Reading a minibinder's interface with DsrE

The target is DsrE, a bacterial sulfur reduction protein, shown here as a sequence that may be a single domain of it.

Its binding site is built from helices and loops, with hydrophobic side chains lying among charged and polar ones. The binder is a three-helix miniprotein of 63 residues.

Target sequence: MSGRMGRQTHFTVGWIIADIESALSRRESSVSPADETLHIDVPVELEEVKVVFSVASLTFEGDMPAVLFHLGIVAADATAWQASSHVVAVFHTNAGHVTLDDQAYNANRHVSTGNPYKPVLADLIAKGVHVELCGATARANGWRNADLIPGTRINRNAMARLTQLVQQGYVKISEA

Starting binder: MSFIDIVLIEAAKEAAKKSGKPVGILLMKLAKKYDKYSERFKNIKSDDEFDKEYEKVVKELEK

In silico complex, binder last:
């Protein structure tokens, strides 16, 4: 029976993820008493979400870039409202590296561990967020379409794209 | 699932790729000390600091 030791190292990812979730739940169980009830005095519900984020650099809020958190909120709200959703994130200037696939990210950042933002961006793309890289930023860095996270698009340049979208009625949000 | 949860799971996957170990082993290692790893990112102020800390976490999980 000792010959089955090798099978003990095979795990399903689901079991491991459930273990992680259990650890997170234990942290959450220390949350404050029931008298800390939040009430929203100014409710918002939209039938259409039509927004473009201008992302010039990453500003960190706690343990994450603010823009990635805010994009997640916008996408989650659009889903919850069953709203028509037109969300565009335009990365430019000092934020272009966020859109790079692992090999190009490693070269640009001088690391060997790939793009740590990639799974979050992939999730946003899967949720319908249009992730774009400024064409001028791409040209300045020698990046081509194949260098980007799959599903990322290169626009003419960030300024022209932001202008186009605002003229089409998009609300513009600037994230540093 | 939070941003840092996603990032730490990706670090375990990267560690598995670099070490040749099964990803489940690295995910279990991450799960057992999750609070320790997640606390390292609480004071990150820049993408340079983020890259450095992420690389350290991947290297520690490799071991």
């Amino acid at each position: 029976m000792s010959g089955r030791m090798g099978r003990q190292t095979h795990f399903t990812v689901g079991w491991i993820i459930a273990d992680i979730e259990s650890a997170l739940s234990r942290r959450e169980s220390s949350v404050s008493p029931a008298d800390e009830t939040l009430h929203i005095d100014v409710p918002v519900e939209l039938e259409e979400v039509k927004v473009v984020f201008s992302v010039a650099s990453l500003t960190f809020e706690g343990d994450m870039p603010a823009v990635l958190f805010h994009l997640g909120i916008v996408a989650a709200d659009a889903t919850a409202w069953q709203a028509s959703s037109h969300v565009v994130a335009v990365f430019h200037t000092n934020a272009g590296h966020v859109t790079l696939d692992d090999q190009a990210y490693n070269a640009n950042r001088h690391v060997s561990t790939g793009n740590p933002y990639k799974p979050v961006l992939a999730d946003l793309i899967a949720k319908g967020v249009h992730v774009e890289l400024c064409g001028a930023t791409a040209r300045a860095n020698g990046w081509r379409n194949a260098d980007l996270i799959p599903g990322t698009r290169i626009n003419r340049n960030a300024m022209a794209r932001l202008t186009q979208l605002v003229q089409q009625g998009y609300v513009k949000i600037s994230e540093a | 699932m939070s941003f840092i949860d996603i990032v730490l799971i990706e670090a375990a996957k990267e560690a598995a790729k670099k070490s040749g170990k099964p990803v489940g082993i690295l995910l279990m290692k991450l799960a057992k000390k999750y609070d320790k790893y997640s606390e390292r990112f609480k004071n990150i102020k820049s993408d340079d600091e983020f890259d450095k800390e992420y690389e350290k976490v991947v290297k520690e999980l490799e071991k």

Every structure and outcome here is computed, not measured. Each mutant carries one replacement in the binder and is compared with the reference, meaning the best design so far.

Q: Before Glu10Tyr goes on an order sheet, is it predicted to hurt binding?

A: Yes, predicted binding suffers. Glu10, in the binder's first helix, rests against target Pro119, and tyrosine does the same. The ring finds no new partner, though the contacts alone do not explain the loss.

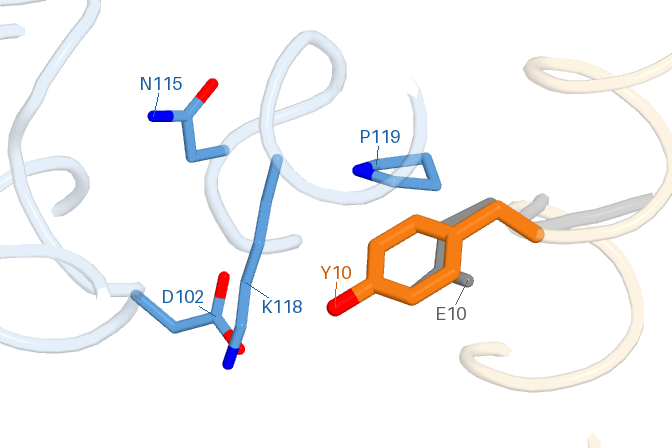
Glu10Tyr beside target Asp102, Lys118 and Pro119, with the old side chain gray, the new one orange and target residues blue. In every panel, a dashed line is a polar contact in that particular model; some don't hold up in repeat predictions, and the text doesn't count them.

Q: Is the interaction likely to be reinforced by Ile44Ala?

A: No, it is predicted to be badly undermined. Ile44, in the loop before the binder's third helix, packs against target Phe60, which alanine hardly reaches. Binder Tyr34 gains contact with target Arg27, but losing hydrophobic cover over the phenylalanine probably matters more.

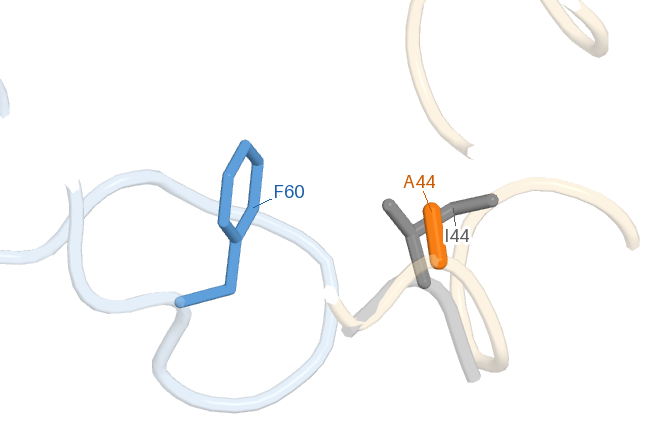
Ile44Ala beside target Phe60.

Q: Does Tyr34Ile disrupt the modelled association?

A: No, predicted association is promoted, and this mutant becomes the reference. In the binder's second helix, Tyr34 lies against target Leu24, whereas isoleucine lies against target Arg27. Binder Asp5 gains a salt bridge to that arginine, the backbone of binder Met1 hydrogen-bonds to target Glu28, and binder Asp51 meets target Val111. The smaller side chain may let the binder settle more closely.

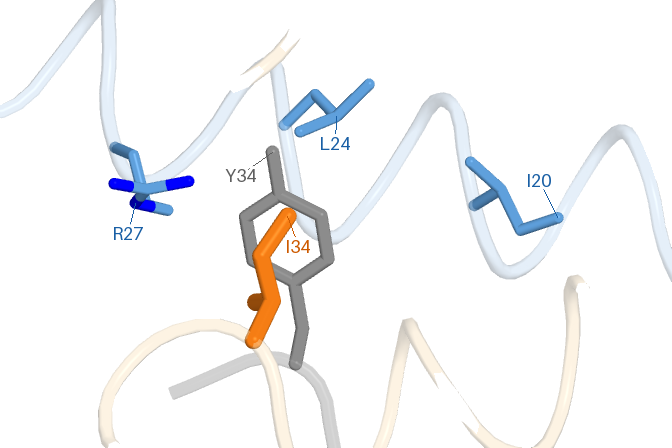
Tyr34Ile beside target Ile20, Leu24 and Arg27.

Q: Does Ile6Lys reduce the binder's predicted affinity?

A: No, computed affinity seems steady, and the reference stands. Ile6, in the binder's first helix, covers target Pro119 and Val120. Lysine keeps the valine and forms a salt bridge with target Asp123, but leaves the proline and approaches the like-charged target Lys127. Binder Ile34 and Ser38 also lose touch with target Arg27. The gains and losses plausibly cancel.

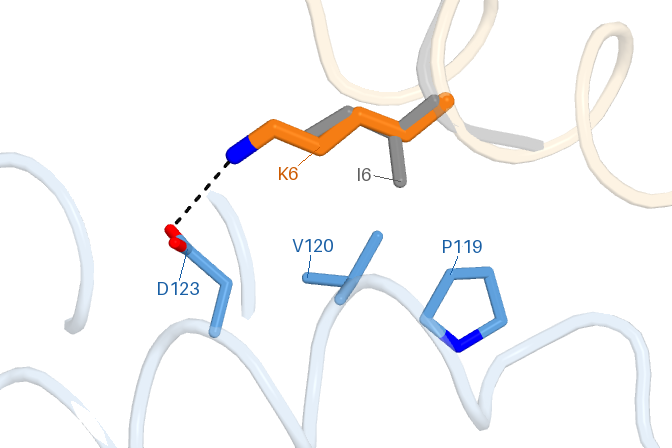
Ile6Lys beside target Pro119, Val120 and Asp123.

Q: Would Met1Lys be expected to hurt binding?

A: No, it is essentially neutral in the prediction and is not kept. Met1, at the binder's tip, touches target Leu24 and bonds to target Glu28 through its backbone, while lysine touches target Ser25 instead. Binder Ile9 and Lys13 pick up target Glu21, the latter by a salt bridge, and binder Val23 meets target Ile17. One set of contacts appears to substitute for another.

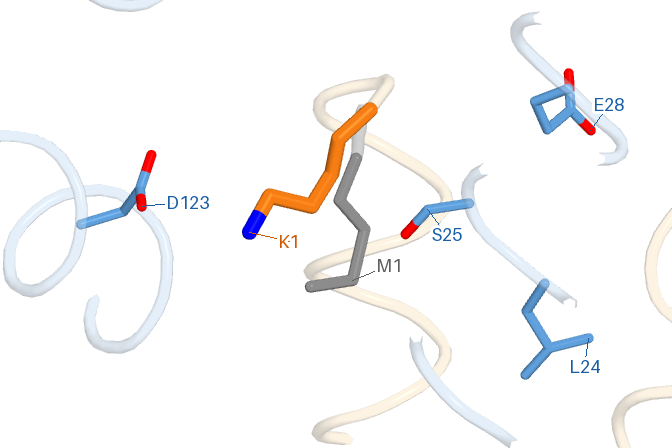
Met1Lys beside target Leu24, Ser25, Glu28 and Asp123.

Q: Is Ile6Val likely to strengthen the interaction?

A: No, the modelled interaction is left about as it is, so Ile6 stays. Valine is a carbon shorter but still covers target Pro119 and Val120, which probably accounts for the tolerance. The hydrogen bond from binder Ser38 to target Arg27 disappears at no evident cost.

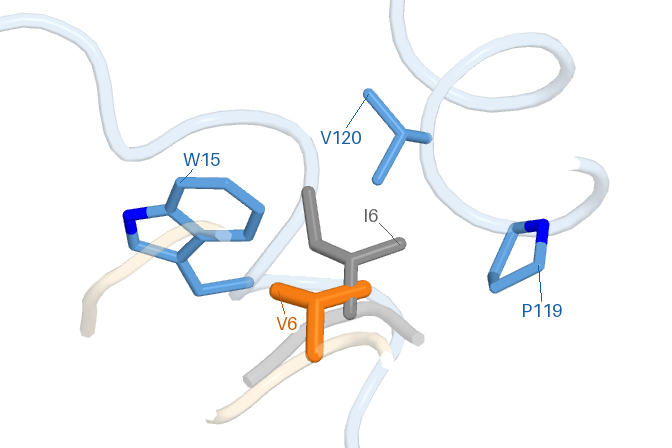
Ile6Val beside target Trp15, Pro119 and Val120.

Q: Does Ile4Tyr disrupt the predicted association?

A: Yes, the computed association is severely disrupted. Ile4, in the binder's first helix, packs against target Asp63. Tyrosine contacts both that residue and target Met64, hydrogen-bonding to their backbones, and binder Met1 gains target Glu21. However, binder Phe3 loses target Asp63, and binder Ile34 and Ser38 lose target Arg27. The large ring may make its own bonds by displacing its neighbours.

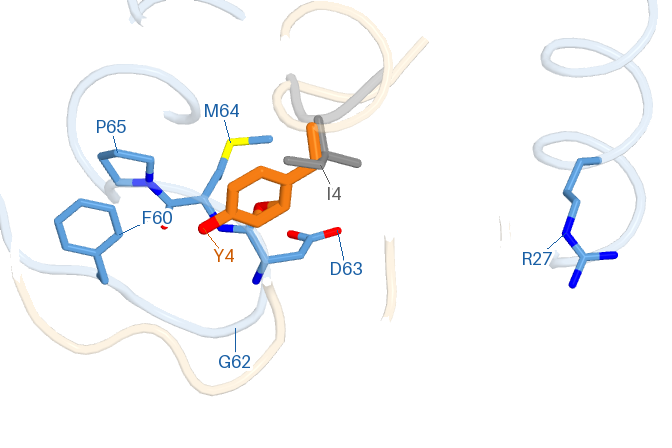
Ile4Tyr beside target Arg27, Phe60 and the loop from Gly62 to Pro65.

Q: Does Met28Ile lower the computed affinity?

A: No, predicted affinity holds steady, and the reference is unchanged. Met28, in the binder's second helix, touches target Ile16, while isoleucine touches target Ile20, one helical turn along. This looks like an even trade of hydrophobic contacts.

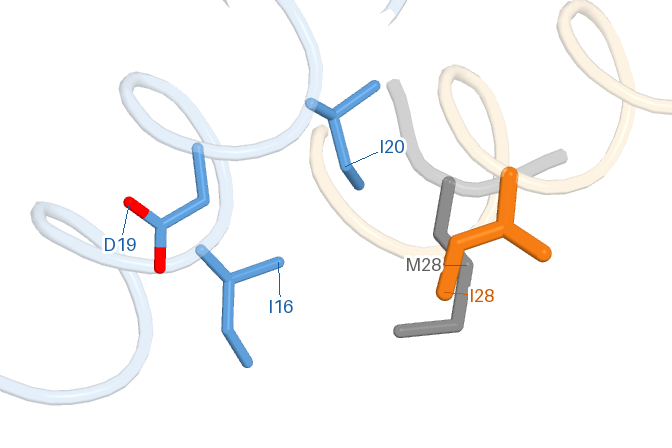
Met28Ile beside target Ile16, Asp19 and Ile20.

Q: Before ordering Asp47Glu, should we expect it to hurt binding?

A: Yes, binding is predicted to suffer. Asp47, in the binder's third helix, hydrogen-bonds to target His97. Glutamate keeps that bond and reaches target Leu58. Farther away, binder Phe3 loses target Asp63, binder Ile34 loses target Arg27, and binder Glu14 comes near the like-charged target Asp102. The cost may lie in these distant shifts, since the local contacts look no worse.

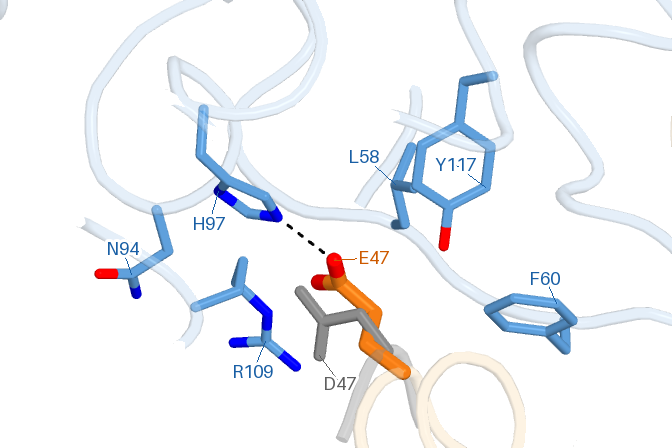
Asp47Glu beside target Leu58, Phe60, His97 and Arg109.

Q: Is the interaction likely to be reinforced by Val7Asn?

A: No, it is predicted to be greatly undermined, and the mutant cannot be placed on the target with confidence. Val7, in the binder's first helix, only grazes target Pro116 and Val120. A polar amide may be unwelcome beside these nonpolar residues, or may unsettle the binder itself, but without a reliable complex both ideas are guesses.

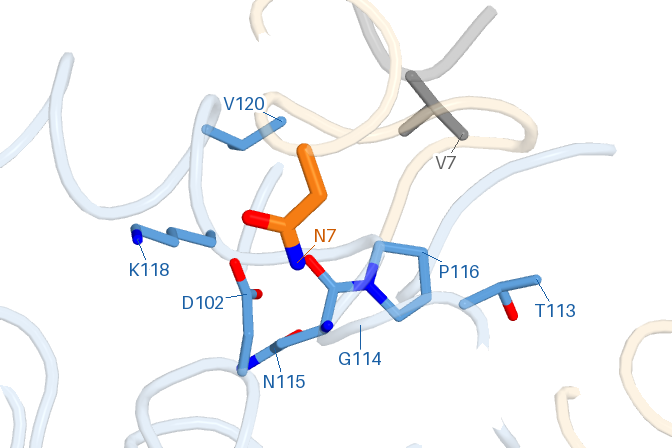
Val7Asn laid onto the earlier design's pose, near target Pro116, Lys118 and Val120.

Q: Does Glu14Gln disrupt the modelled association?

A: No, it promotes association in the prediction and becomes the new reference, joining Tyr34Ile. Glu14, in the binder's first helix, rests on target Thr113. Glutamine keeps that contact and hydrogen-bonds to target Asp102, probably because a neutral amide can donate a bond where a carboxylate would be repelled. Binder Lys18 also gains a hydrogen bond to target Ser112. On the other side of the ledger, binder Glu10 now sits near target Asp102, and binder Ser38 loses its bond to target Arg27.

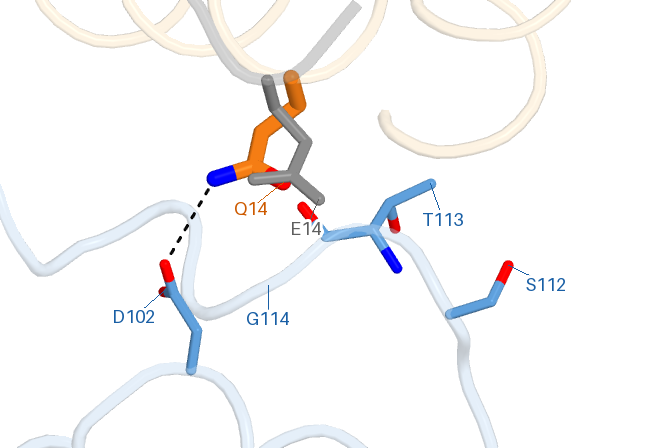
Glu14Gln beside target Asp102, Ser112 and Thr113.

Q: With Gln14 in place, does Glu10Tyr reduce predicted affinity?

A: Yes, computed affinity decreases here too. Tyrosine swaps the like-charge pairing with target Asp102 for a hydrogen bond, keeps target Pro119 and adds target Lys118. Binder Asp47 and Asp51 also gain contacts with target Arg109. All of this looks favorable, so the contacts leave the result unexplained.

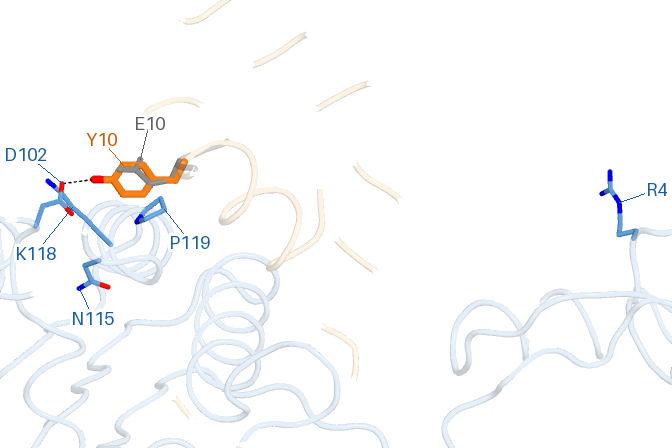
Glu10Tyr in the Gln14 background, beside target Asp102, Lys118 and Pro119.

Q: If Ile6Trp went on the order sheet, would we expect binding to suffer?

A: Yes, predicted binding weakens. Like isoleucine, tryptophan covers target Pro119 and Val120, and it extends to target Asp123. Despite the added contact, its broad, rigid ring may fit this surface poorly.

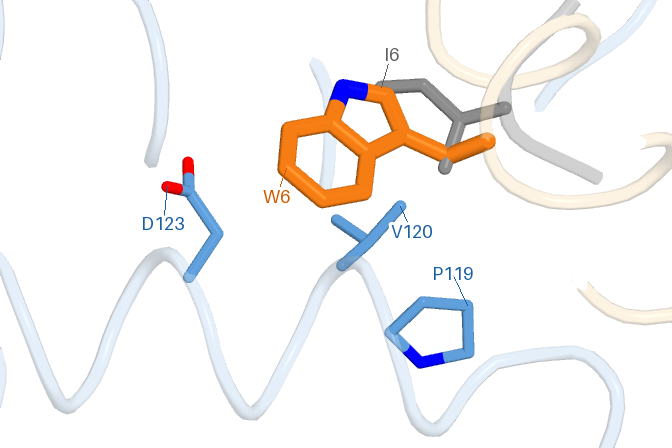
Ile6Trp beside target Pro119, Val120 and Asp123.

Q: Is Phe41Ala likely to reinforce the interaction?

A: No, the modelled interaction is undermined. Position 41, in the binder's second helix, only brushes target Gly62 and Asp63 with either side chain. Elsewhere, binder Val7 loses target Pro116, binder Ala31 gains target Ile20, and binder Glu10 moves away from target Asp102. With so little direct contact, the phenylalanine may matter mainly in supporting the binder's shape.

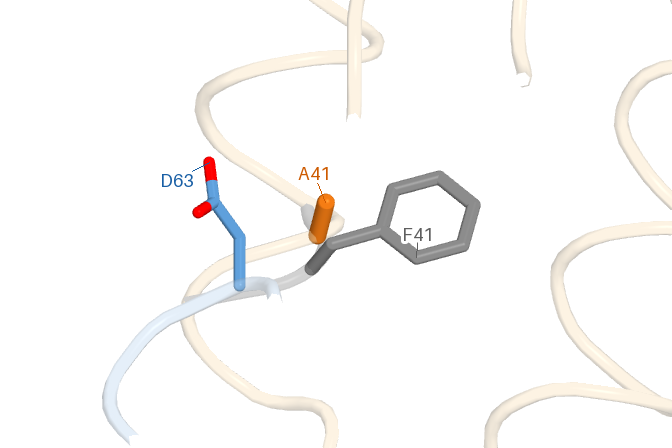
Phe41Ala beside target Asp63.

Q: Does Gln14Lys disrupt the predicted association?

A: Yes, association is computed to weaken, so Gln14 stays. Lysine turns the hydrogen bond with target Asp102 into a salt bridge, and trades packing on target Thr113 for a bond to its backbone. Binder Glu10 leaves the vicinity of target Asp102, but binder Lys18 loses its bond to target Ser112 and its packing on target Thr113. Having two lysines a turn apart may cost more than the salt bridge returns.

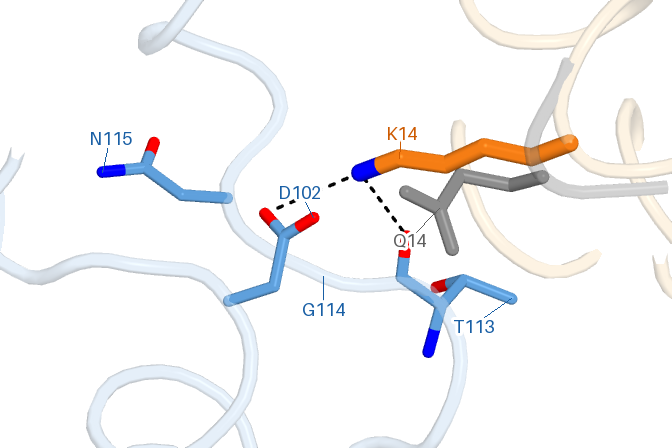
Gln14Lys beside target Asp102, Thr113 and Gly114.

Q: Does Ile6Met reduce the computed affinity?

A: No, predicted affinity increases, and this mutant becomes the reference, carrying Ile34 and Gln14 with it. Methionine retains target Pro119 and Val120 and adds target Asp123. Tryptophan touches the same residues and fares worse, so the benefit probably comes from a slim, flexible chain that follows the surface.

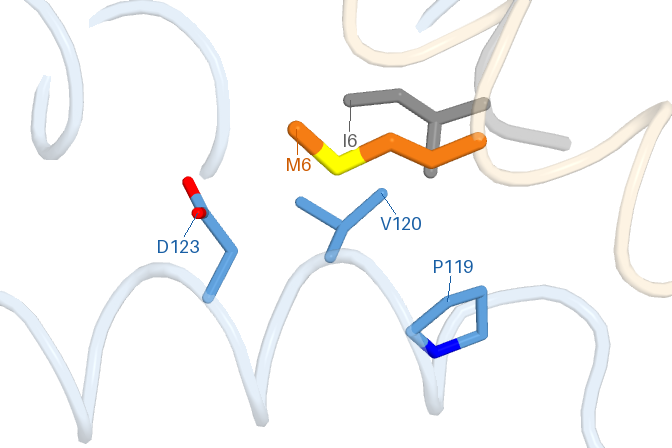
Ile6Met beside target Pro119, Val120 and Asp123.

Q: Would Phe41Ile be expected to hurt binding?

A: Yes, binding suffers in the prediction. In this reference, binder Phe41 packs against target Asp63, whereas isoleucine makes no lasting contact with the target. Binder Asp35 loses its salt bridge to target Arg27, and binder Asp47 loses target Leu58. Taken with the alanine result, this suggests that the ring's size or shape matters, beyond being hydrophobic.

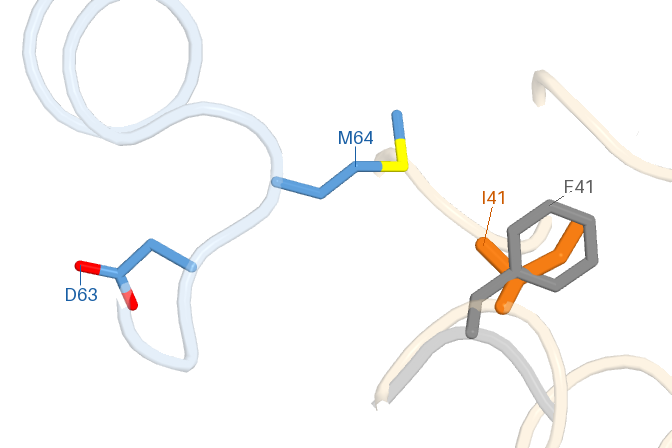
Phe41Ile beside target Asp63 and Met64.

Q: Is the interaction likely to be strengthened by Met6Tyr?

A: No, it is predicted to be much weaker. Tyrosine keeps methionine's contacts with target Pro119, Val120 and Asp123, and even hydrogen-bonds to the aspartate. Those contacts do not explain the drop, but the tryptophan result also hints that an aromatic ring sits awkwardly here.

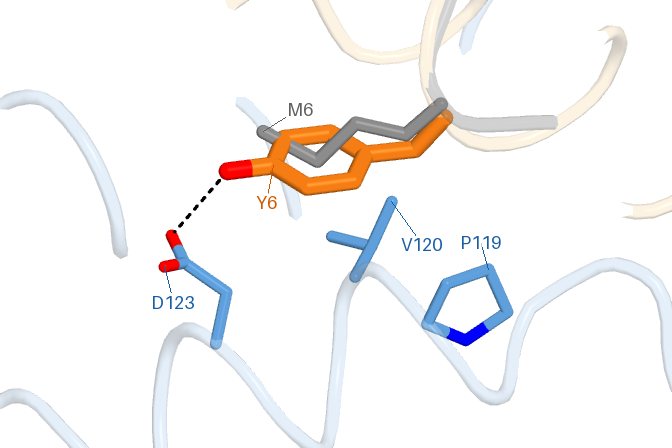
Met6Tyr beside target Pro119, Val120 and Asp123, with the old binder laid onto the new pose.

Q: Does Asp47Tyr disrupt the modelled association?

A: No, predicted association is essentially unaffected, and Asp47 stays. In this reference the aspartate touches target Leu58 and Phe60, hydrogen-bonds to target His97 and forms a salt bridge with target Arg109. Tyrosine gives up both polar links, but packs against target Leu58, Phe60, Asn94 and His97 and hydrogen-bonds to target Ser57 and the backbones of Leu58 and Asn94. Binder Glu10 gains a salt bridge to target Lys118, while binder Asp51 loses target Val111. Quite different chemistries seem to serve equally well.

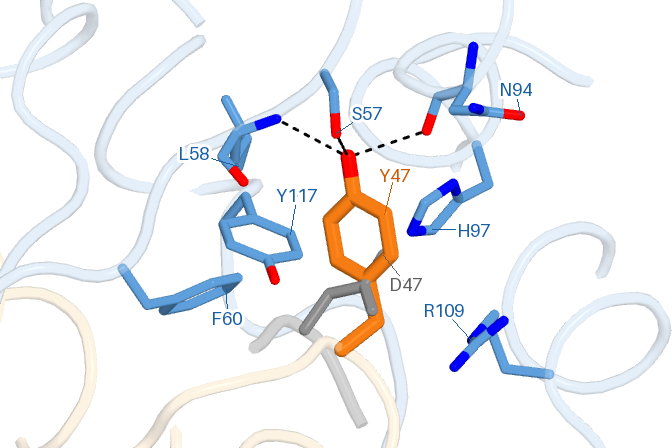
Asp47Tyr beside target Ser57, Leu58, Phe60, Asn94, His97 and Arg109.

The best design overall combines Tyr34Ile, Glu14Gln and Ile6Met. It is predicted to bind far better than the starting binder, and its interface is modelled with confidence.

Final binder: MSFIDMVLIEAAKQAAKKSGKPVGILLMKLAKKIDKYSERFKNIKSDDEFDKEYEKVVKELEK

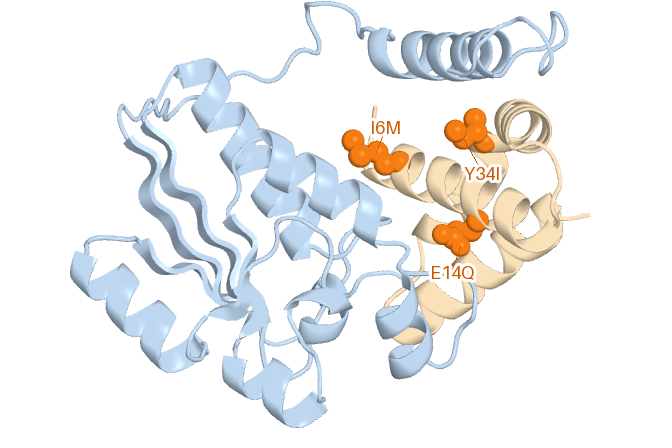
The final complex, with the target pale blue, the binder pale orange and side chains that differ from the start as orange spheres.

What does this target want from a binder? The predictions favor hydrophobic cover for its nonpolar patches. Binder Ile44 and Phe50 lie on target Phe60, binder Phe3 nestles among target Met64, Leu68, Phe69, Val120 and Leu124, and binder Leu27, Met28 and Ala31 cover target Ile16 and Ile20. Around these, binder Asp5 and Asp35 pair with target Arg27, and binder Asp47, Asp48 and Asp51 with target Arg109. Many of these positions are never varied, so their roles rest on the modelled structure alone.

Among the positions tested, the predictions favor flexible methionine at binder position 6, neutral glutamine at 14 facing target Asp102, and isoleucine over tyrosine at 34. They also favor keeping the binder's Ile4, Val7, Glu10, Phe41 and Ile44, while its positions 1 and 28 tolerate the alternatives tried and 47 accepts aspartate or tyrosine.

The replacements they disfavor in the binder are tyrosine at 4 or 10, aromatic rings at 6, asparagine at 7, lysine in place of Gln14, smaller side chains at 41 or 44, and glutamate at 47. An extra hydrogen bond or salt bridge does not by itself improve predicted binding here, so each is best judged alongside the side chain's fit and what its neighbours lose.